# Mutational analysis of a minibinder against an FCD domain-containing protein

The target is an FCD domain-containing protein from Gammaproteobacteria.

Target sequence: GEVAFAAVRVDELLLARANMEAMLVSLAIARGGDEWEADVLAKAHLLSKLEACDASEKMLDEWDLRHQAFHTAIVAGCGSYYLLQMRERLFDLAARYRFIWLRRT

Starting binder sequence: MTKKERKEIRRKRLAKEAEALYKALMLEIFAQKAKNPNDPLGSIAISRKYDKKYLKLVLDYAKMTR

Predicted complex (target, then binder):
Amino acid sequence: GEVAFAAVRVDELLLARANMEAMLVSLAIARGGDEWEADVLAKAHLLSKLEACDASEKMLDEWDLRHQAFHTAIVAGCGSYYLLQMRERLFDLAARYRFIWLRRT
Amino acid sequence: MTKKERKEIRRKRLAKEAEALYKALMLEIFAQKAKNPNDPLGSIAISRKYDKKYLKLVLDYAKMTR
């Protein structure tokens, strides 16, 4: 039914997301310099400082924000506004399907 | 082999390694959710492990391209 169809689409979406991310990180490394590297390290540090000691909505939201900021900082050096927009749409869609898929078990 | 060709080989290797990390993350999250379907702290712990590997991968490859 619709759940089985959504699960197949999630697998294809995650594959597309992984390939997009790999391409973007490669471009960012080729173009990125000291400022890009410093931003990546800053975001990684902020993520590492968050103690996820409970499953409250506030804690999960803050973790998601810092986690997203970390991965976004890595690809931000790619130098392409439109590729970054496409990536963001894939990540937003994956987030919706992740909640649906994970709760059906 | 030219400098440009060496950079391309490293870039392709990075893409393969990043893809492998994402697949390993997905498999571990799927296994964790099958065992404990509502355990977001466990999912965060798994993600942190892979984020550390991903950061190291990115920084190591950045050094190689400088």

All structures and binding effects described here are computed predictions rather than measurements.

## Design 1

The first mutation takes binder aspartate 51 to glutamate. In the starting binder, the initial reference, this helix 2 residue hydrogen-bonds to target His67 and His71 and rests against Phe70. Predicted engagement of the target wanes sharply. No reliable pose emerges, suggesting that an extra methylene carries the carboxylate out of register with the histidines. Asp51 stays.

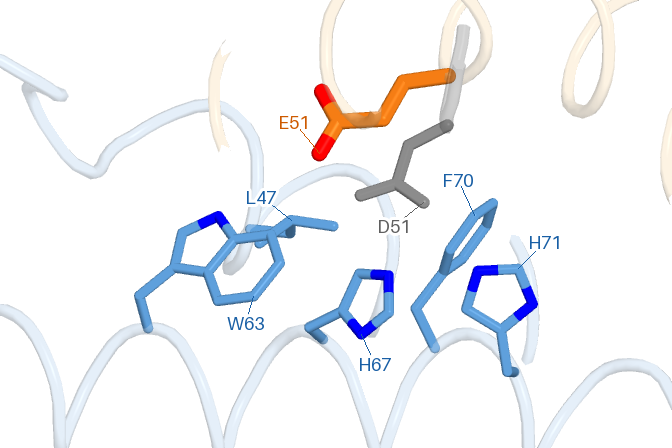
Aspartate 51 to glutamate near target His67, Phe70 and His71, with the old side chain gray, the new one orange and target residues blue. The close-ups each come from a single predicted structure, whose polar contacts are dashed; a bond that most other predictions lack is treated as absent in the text.

## Design 2

Binder glutamate 19, which grazes target Asn19 from helix 1, is changed to methionine. The predicted effect is stronger binding. Methionine packs against target Ala18 and Asn19, probably covering this surface without the cost of desolvating a charge. Binder Arg66 also gains a hydrogen bond to the target Gly33 backbone. This design becomes the reference.

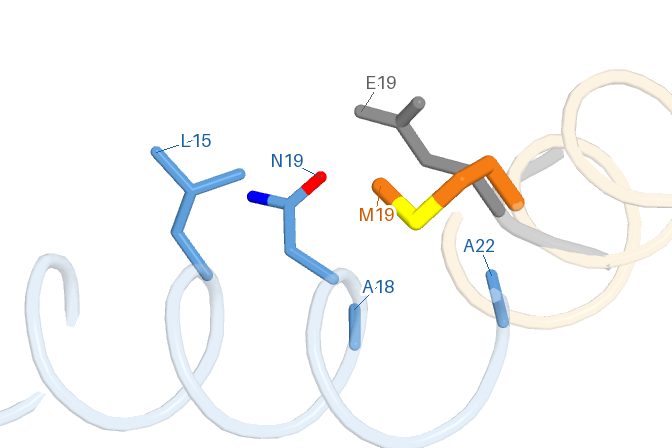
Glutamate 19 to methionine near target Ala18, Asn19 and Ala22.

## Design 3

Binder tyrosine 54, lying against target His71 and Ile74, is mutated to methionine. The mutation has a roughly neutral influence on predicted binding. Methionine only brushes Ile74, but new contacts from binder Arg48 and Tyr61 may compensate. The reference is unchanged.

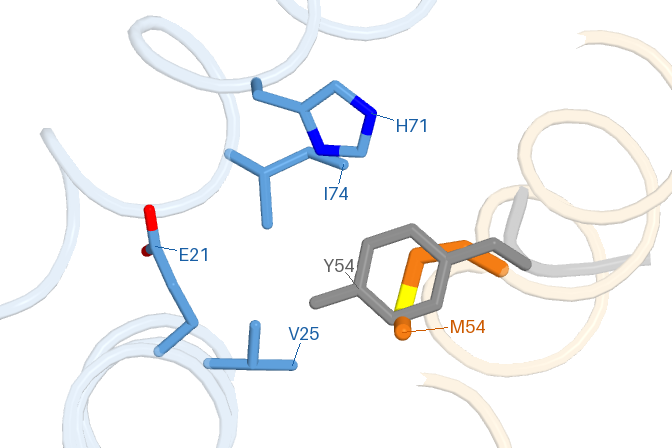
Tyrosine 54 to methionine near target His71 and Ile74.

## Design 4

This design changes binder tyrosine 61, in light contact with target Ile29, to methionine. Its predicted affinity comes out behind the reference. Methionine touches Ile29 just as lightly, so local contacts explain little, although binder Arg66 loses its hydrogen bond to target Gly33. Tyr61 stays.

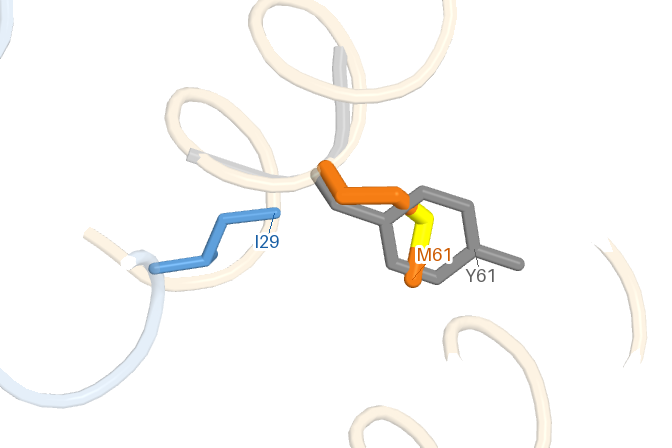
Tyrosine 61 to methionine near target Ile29.

## Design 5

Binder arginine 66 is mutated to leucine. This terminal residue forms a salt bridge with target Glu37 and both packs against Gly33 and hydrogen-bonds to its backbone. The modelled complex appears much less stable than the reference. Leucine makes no lasting contact, presumably lacking the reach and positive charge this acidic patch calls for. Arg66 stays.

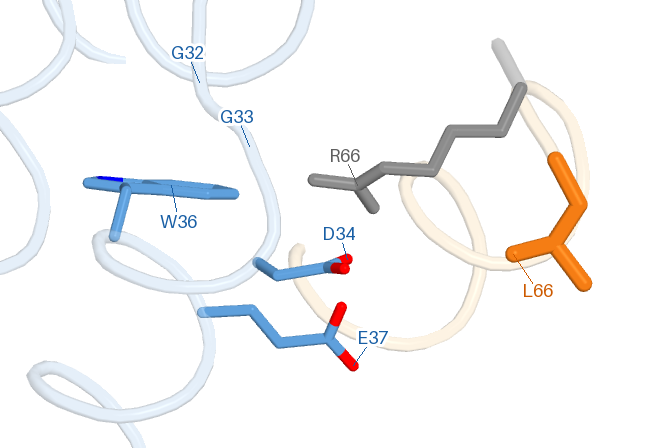
Arginine 66 to leucine near target Gly33, Asp34 and Glu37.

## Design 6

Two mutations in binder helix 1 are combined: arginine 11 to glutamine and leucine 21 to methionine. Arg11 skims target Ser26, while Leu21 has no persistent target contact. Predicted engagement intensifies. Gln11 hydrogen-bonds to the target Ser26 backbone and packs against Ala30, while Met21 remains off the interface. The shorter, neutral amide may fit better, but neither mutation is tested alone. Both enter the reference.

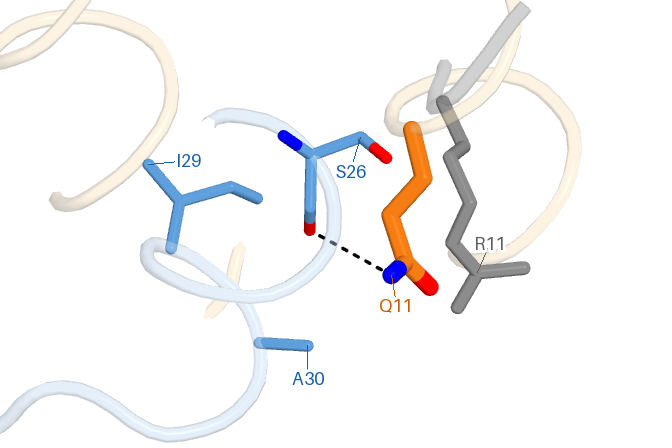
Arginine 11 to glutamine near target Ser26, Ile29 and Ala30.

## Design 7

Binder leucine 14, packed against target Val25 and Ile29, is changed to glycine. Binding is predicted to become much weaker. Glycine scarcely reaches Ile29, and nearby contacts rearrange. It probably both removes hydrophobic cover and loosens helix 1. Leu14 stays.

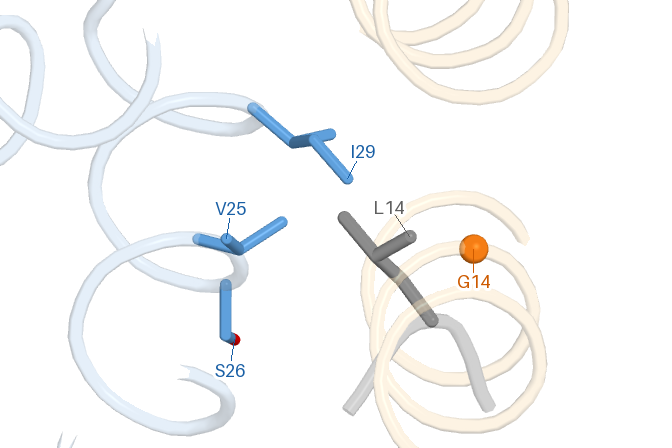
Leucine 14 to glycine near target Val25, Ser26 and Ile29.

## Design 8

The binder mutations are lysine 33 to alanine and leucine 55 to alanine. Lys33 lies against target Trp101, and Leu55 against Ala44 and Phe70. The pair strongly disfavors predicted binding. No dependable pose is found. Alanine is probably too short to preserve the packing, though the loss cannot be assigned to one site. Neither mutation is kept.

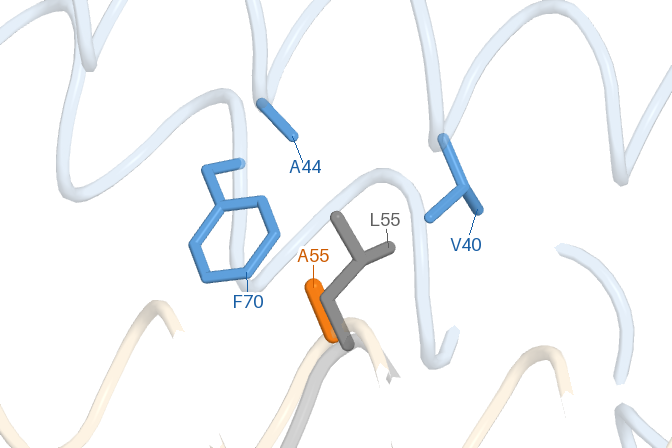
Leucine 55 to alanine near target Val40, Ala44 and Phe70.

## Design 9

In binder helix 1, alanine 15 is changed to leucine and isoleucine 29 to alanine. Ala15 touches target Ala22, whereas binder Ile29 has no regular target contact. Predicted affinity comes out ahead of the reference. Leu15 reaches target Ile29 and Ala30, and binder Met19 now packs against target Ala22 and Met23. Binder Gln11 loses its hydrogen bond and Leu14 its packing, while Ala29 stays clear of the target. Better hydrophobic coverage plausibly outweighs these losses, though the mutations are not separated. Both join the reference.

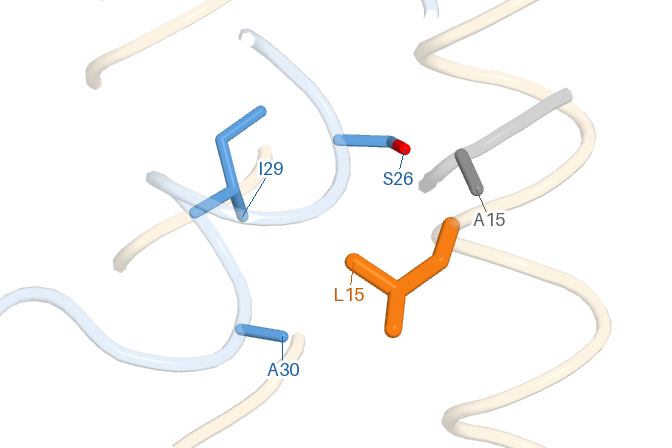
Alanine 15 to leucine near target Ile29 and Ala30, with the old binder superposed on the new pose.

## Design 10

This design changes binder alanine 18 to proline and lysine 23 to phenylalanine. Ala18 grazes target Ile29, while Lys23 packs against target Ala18 and Asn19 and hydrogen-bonds to the latter. The modelled complex appears less stable than the reference. Pro18 contacts target Ile29 and Phe23 retains the packing, but the hydrogen bond disappears and binder Leu15 loses its contacts. Proline may also distort helix 1. Neither mutation is kept.

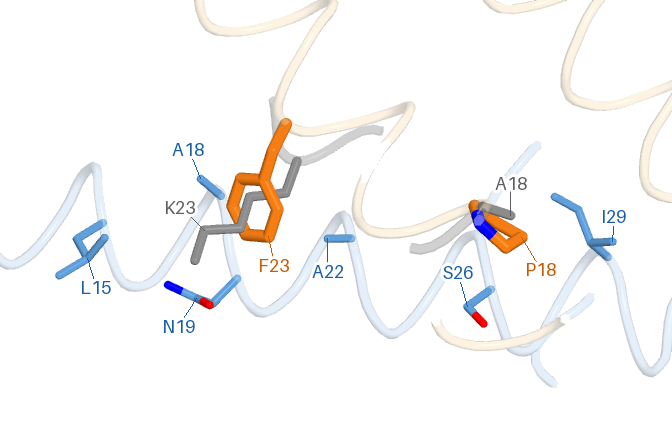
Alanine 18 to proline and lysine 23 to phenylalanine near target Ala18, Asn19 and Ile29.

## Design 11

Binder proline 37, a loop residue resting on target Trp101, is mutated to tyrosine. Predicted engagement persists essentially unchanged. Tyrosine meets target Leu102 and Thr105 instead, apparently trading one peripheral contact for another. The reference keeps Pro37.

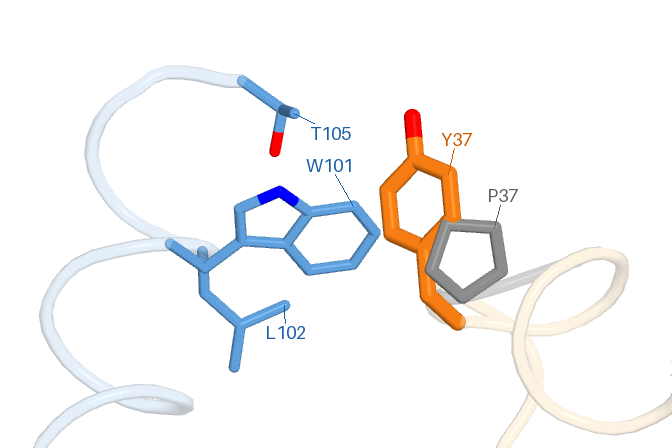
Proline 37 to tyrosine near target Trp101, Leu102 and Thr105.

## Design 12

Binder proline 40, which contacts target Leu60 from the start of helix 2, is changed to leucine. The predicted result is much weaker binding. Leucine still touches Leu60, so that contact does not explain the decline. Packing shifts around binder Leu15 and Met19, and proline may help set the geometry between the helices. Pro40 stays.

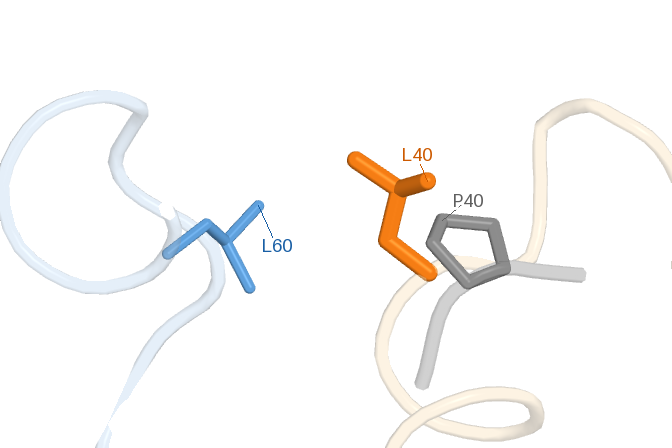
Proline 40 to leucine near target Leu60.

## Design 13

The binder mutations are phenylalanine 30 to glutamate and arginine 48 to histidine. Phe30 packs against target Leu14 and Arg17, while Arg48 hydrogen-bonds to the backbone of target Leu50 and Glu51. Together they disfavor predicted binding. His48 exchanges those bonds for one to target Trp63, and Glu30 sits close to target Asp11. Charge repulsion and lost aromatic packing are plausible causes, though neither is isolated. The reference stands.

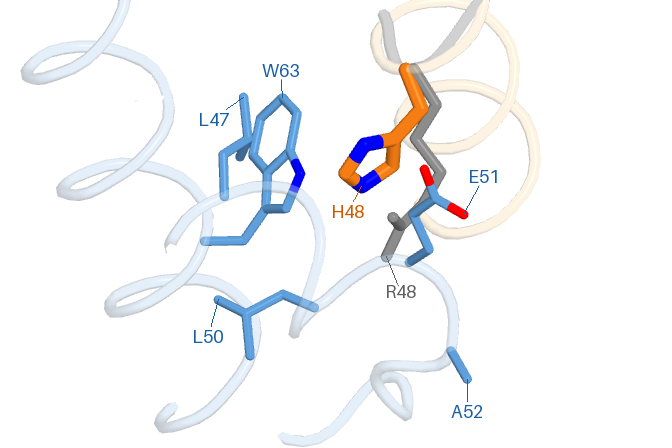
Arginine 48 to histidine near target Leu50, Glu51 and Trp63.

## Design 14

Binder tyrosine 54 to methionine is tried again, now in a reference where the ring contacts target His71. Predicted affinity comes out behind. Methionine packs against target Val25 instead, and binder Leu15 leaves target Ile29 and Ala30. The contrast with design 3 suggests that the effect depends on the surrounding sequence. Tyr54 stays.

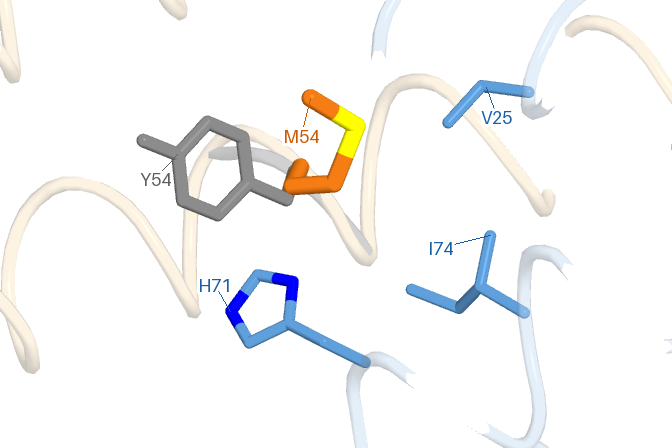
Tyrosine 54 to methionine near target Val25, His71 and Ile74.

## Design 15

Binder tyrosine 22 and leucine 27 are both changed to phenylalanine. Tyr22 hydrogen-bonds to target His71 and packs against Ala22 and Val25, while Leu27 contacts target Leu15 and Ala18. The modelled complex appears far less stable than the reference. The binder shifts, placing Phe22 against target Ala18, Glu21 and His71, and Phe27 against target Leu14. The missing hydroxyl, the added bulk or both may displace helix 1. Neither mutation is kept.

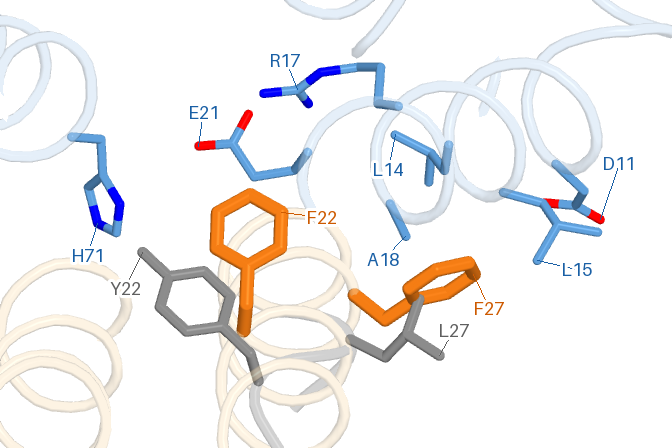
Tyrosine 22 and leucine 27 to phenylalanine near target Leu14, Ala18 and His71, with the old binder superposed on the new pose.

## Design 16

This design changes binder tyrosine 54 to phenylalanine and leucine 55 to asparagine. Tyr54 contacts target His71, and Leu55 contacts Ala44 and Phe70. Predicted engagement falls steeply. No credible pose results. A polar amide probably suits the hydrophobic site poorly, consistent with design 8, although both designs carry a second mutation. The reference stands.

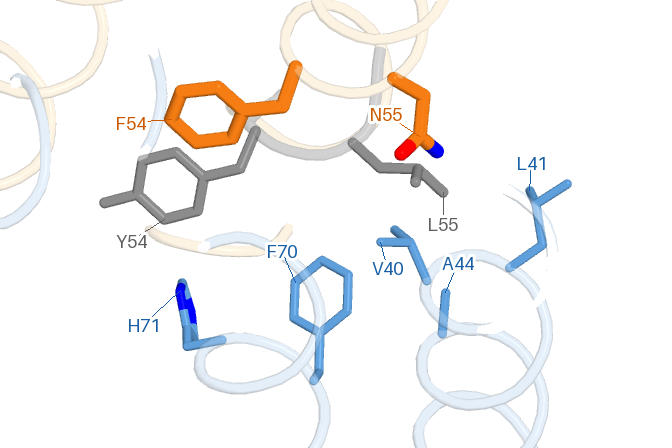
Tyrosine 54 to phenylalanine and leucine 55 to asparagine near target Ala44, Phe70 and His71, with the variant superposed on the earlier pose.

## Design 17

The binder mutations are phenylalanine 30 to arginine and serine 47 to aspartate. Phe30 lies against target Leu14 and Arg17, and Ser47 against Trp63. Binding is predicted to weaken greatly. Arg30 forms a salt bridge with target Asp11, and Asp47 contacts Trp63 and His67. Either charge at position 30 thus accompanies a decline, hinting that aromatic packing matters more, though burying Asp47 may also be costly. Neither mutation is kept.

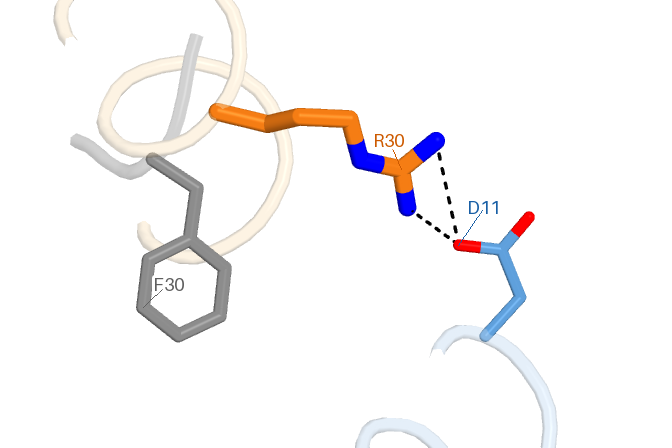
Phenylalanine 30 to arginine near target Asp11, with the old binder superposed on the new pose.

## Design 18

Binder arginine 48 is changed to leucine and tyrosine 54 to alanine. Arg48 bonds to the backbone of target Leu50 and Glu51, and Tyr54 rests on His71. The influence on predicted binding is about neutral. Leu48 packs against target Glu51 and Trp63, while Ala54 loses contact. New packing may offset the losses, and neither original side chain seems indispensable. The reference is unchanged.

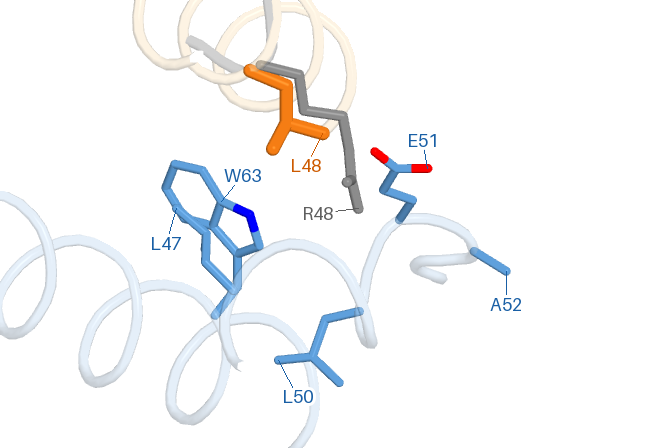
Arginine 48 to leucine near target Leu50, Glu51 and Trp63.

## Design 19

This design changes binder methionine 19 to glutamine and arginine 48 to lysine. Met19 packs against target Ala22 and Met23, while Arg48 bonds to the Leu50 and Glu51 backbone. Predicted affinity comes out far behind the reference. The pose shifts, Gln19 hydrogen-bonds to the target Ala22 backbone, and Lys48 keeps the bond to Glu51 but not Leu50. Designs 2 and 18 point to lost hydrophobicity at position 19 as the likelier cause, without isolating it. Neither mutation is kept.

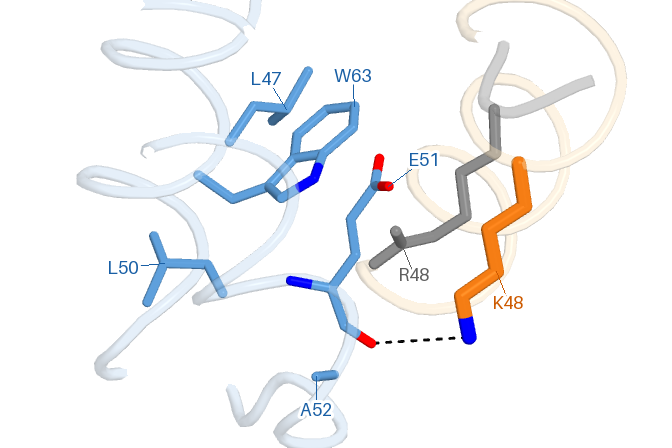
Arginine 48 to lysine near target Leu50 and Glu51.

## Final binder and target preferences

Design 9 is the best overall, with a confidently modelled interface and far better predicted binding than the start. It carries arginine 11 to glutamine, alanine 15 to leucine, glutamate 19 to methionine, leucine 21 to methionine and isoleucine 29 to alanine.

Final binder sequence: MTKKERKEIRQKRLLKEAMAMYKALMLEAFAQKAKNPNDPLGSIAISRKYDKKYLKLVLDYAKMTR

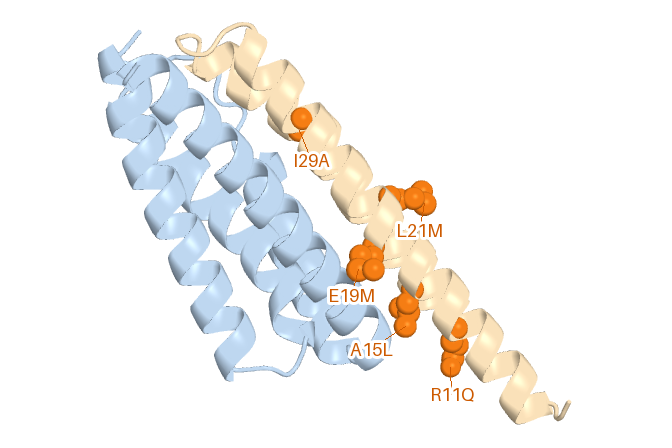
The final complex, with the target pale blue, the binder pale orange and side chains that differ from the start as orange spheres.

Along binder helix 1, the predictions favor hydrophobic side chains: Leu15 against target Ile29 and Ala30, Met19 against Ala22 and Met23, and Phe30 against Leu14 and Arg17. On helix 2, they favor Pro40 beside target Leu60 and Leu55 against Ala44 and Phe70. The preferred polar anchors are a short carboxylate, binder Asp51, at target His67 and His71, and a long cation, binder Arg66, at Asp34 and Glu37. Binder Tyr22 and Lys23 add hydrogen bonds to target His71 and Asn19. Evidence for binder positions 15, 22, 23, 30 and 55 comes only from paired mutations.

Binder positions 37, 48 and 54 tolerate some substitutions, and Tyr61 fares better than methionine. The predictions argue against lengthening Asp51, making position 66 nonpolar, placing glycine or proline within helix 1, and exchanging hydrophobic packing for polar groups, even when a new hydrogen bond or salt bridge forms.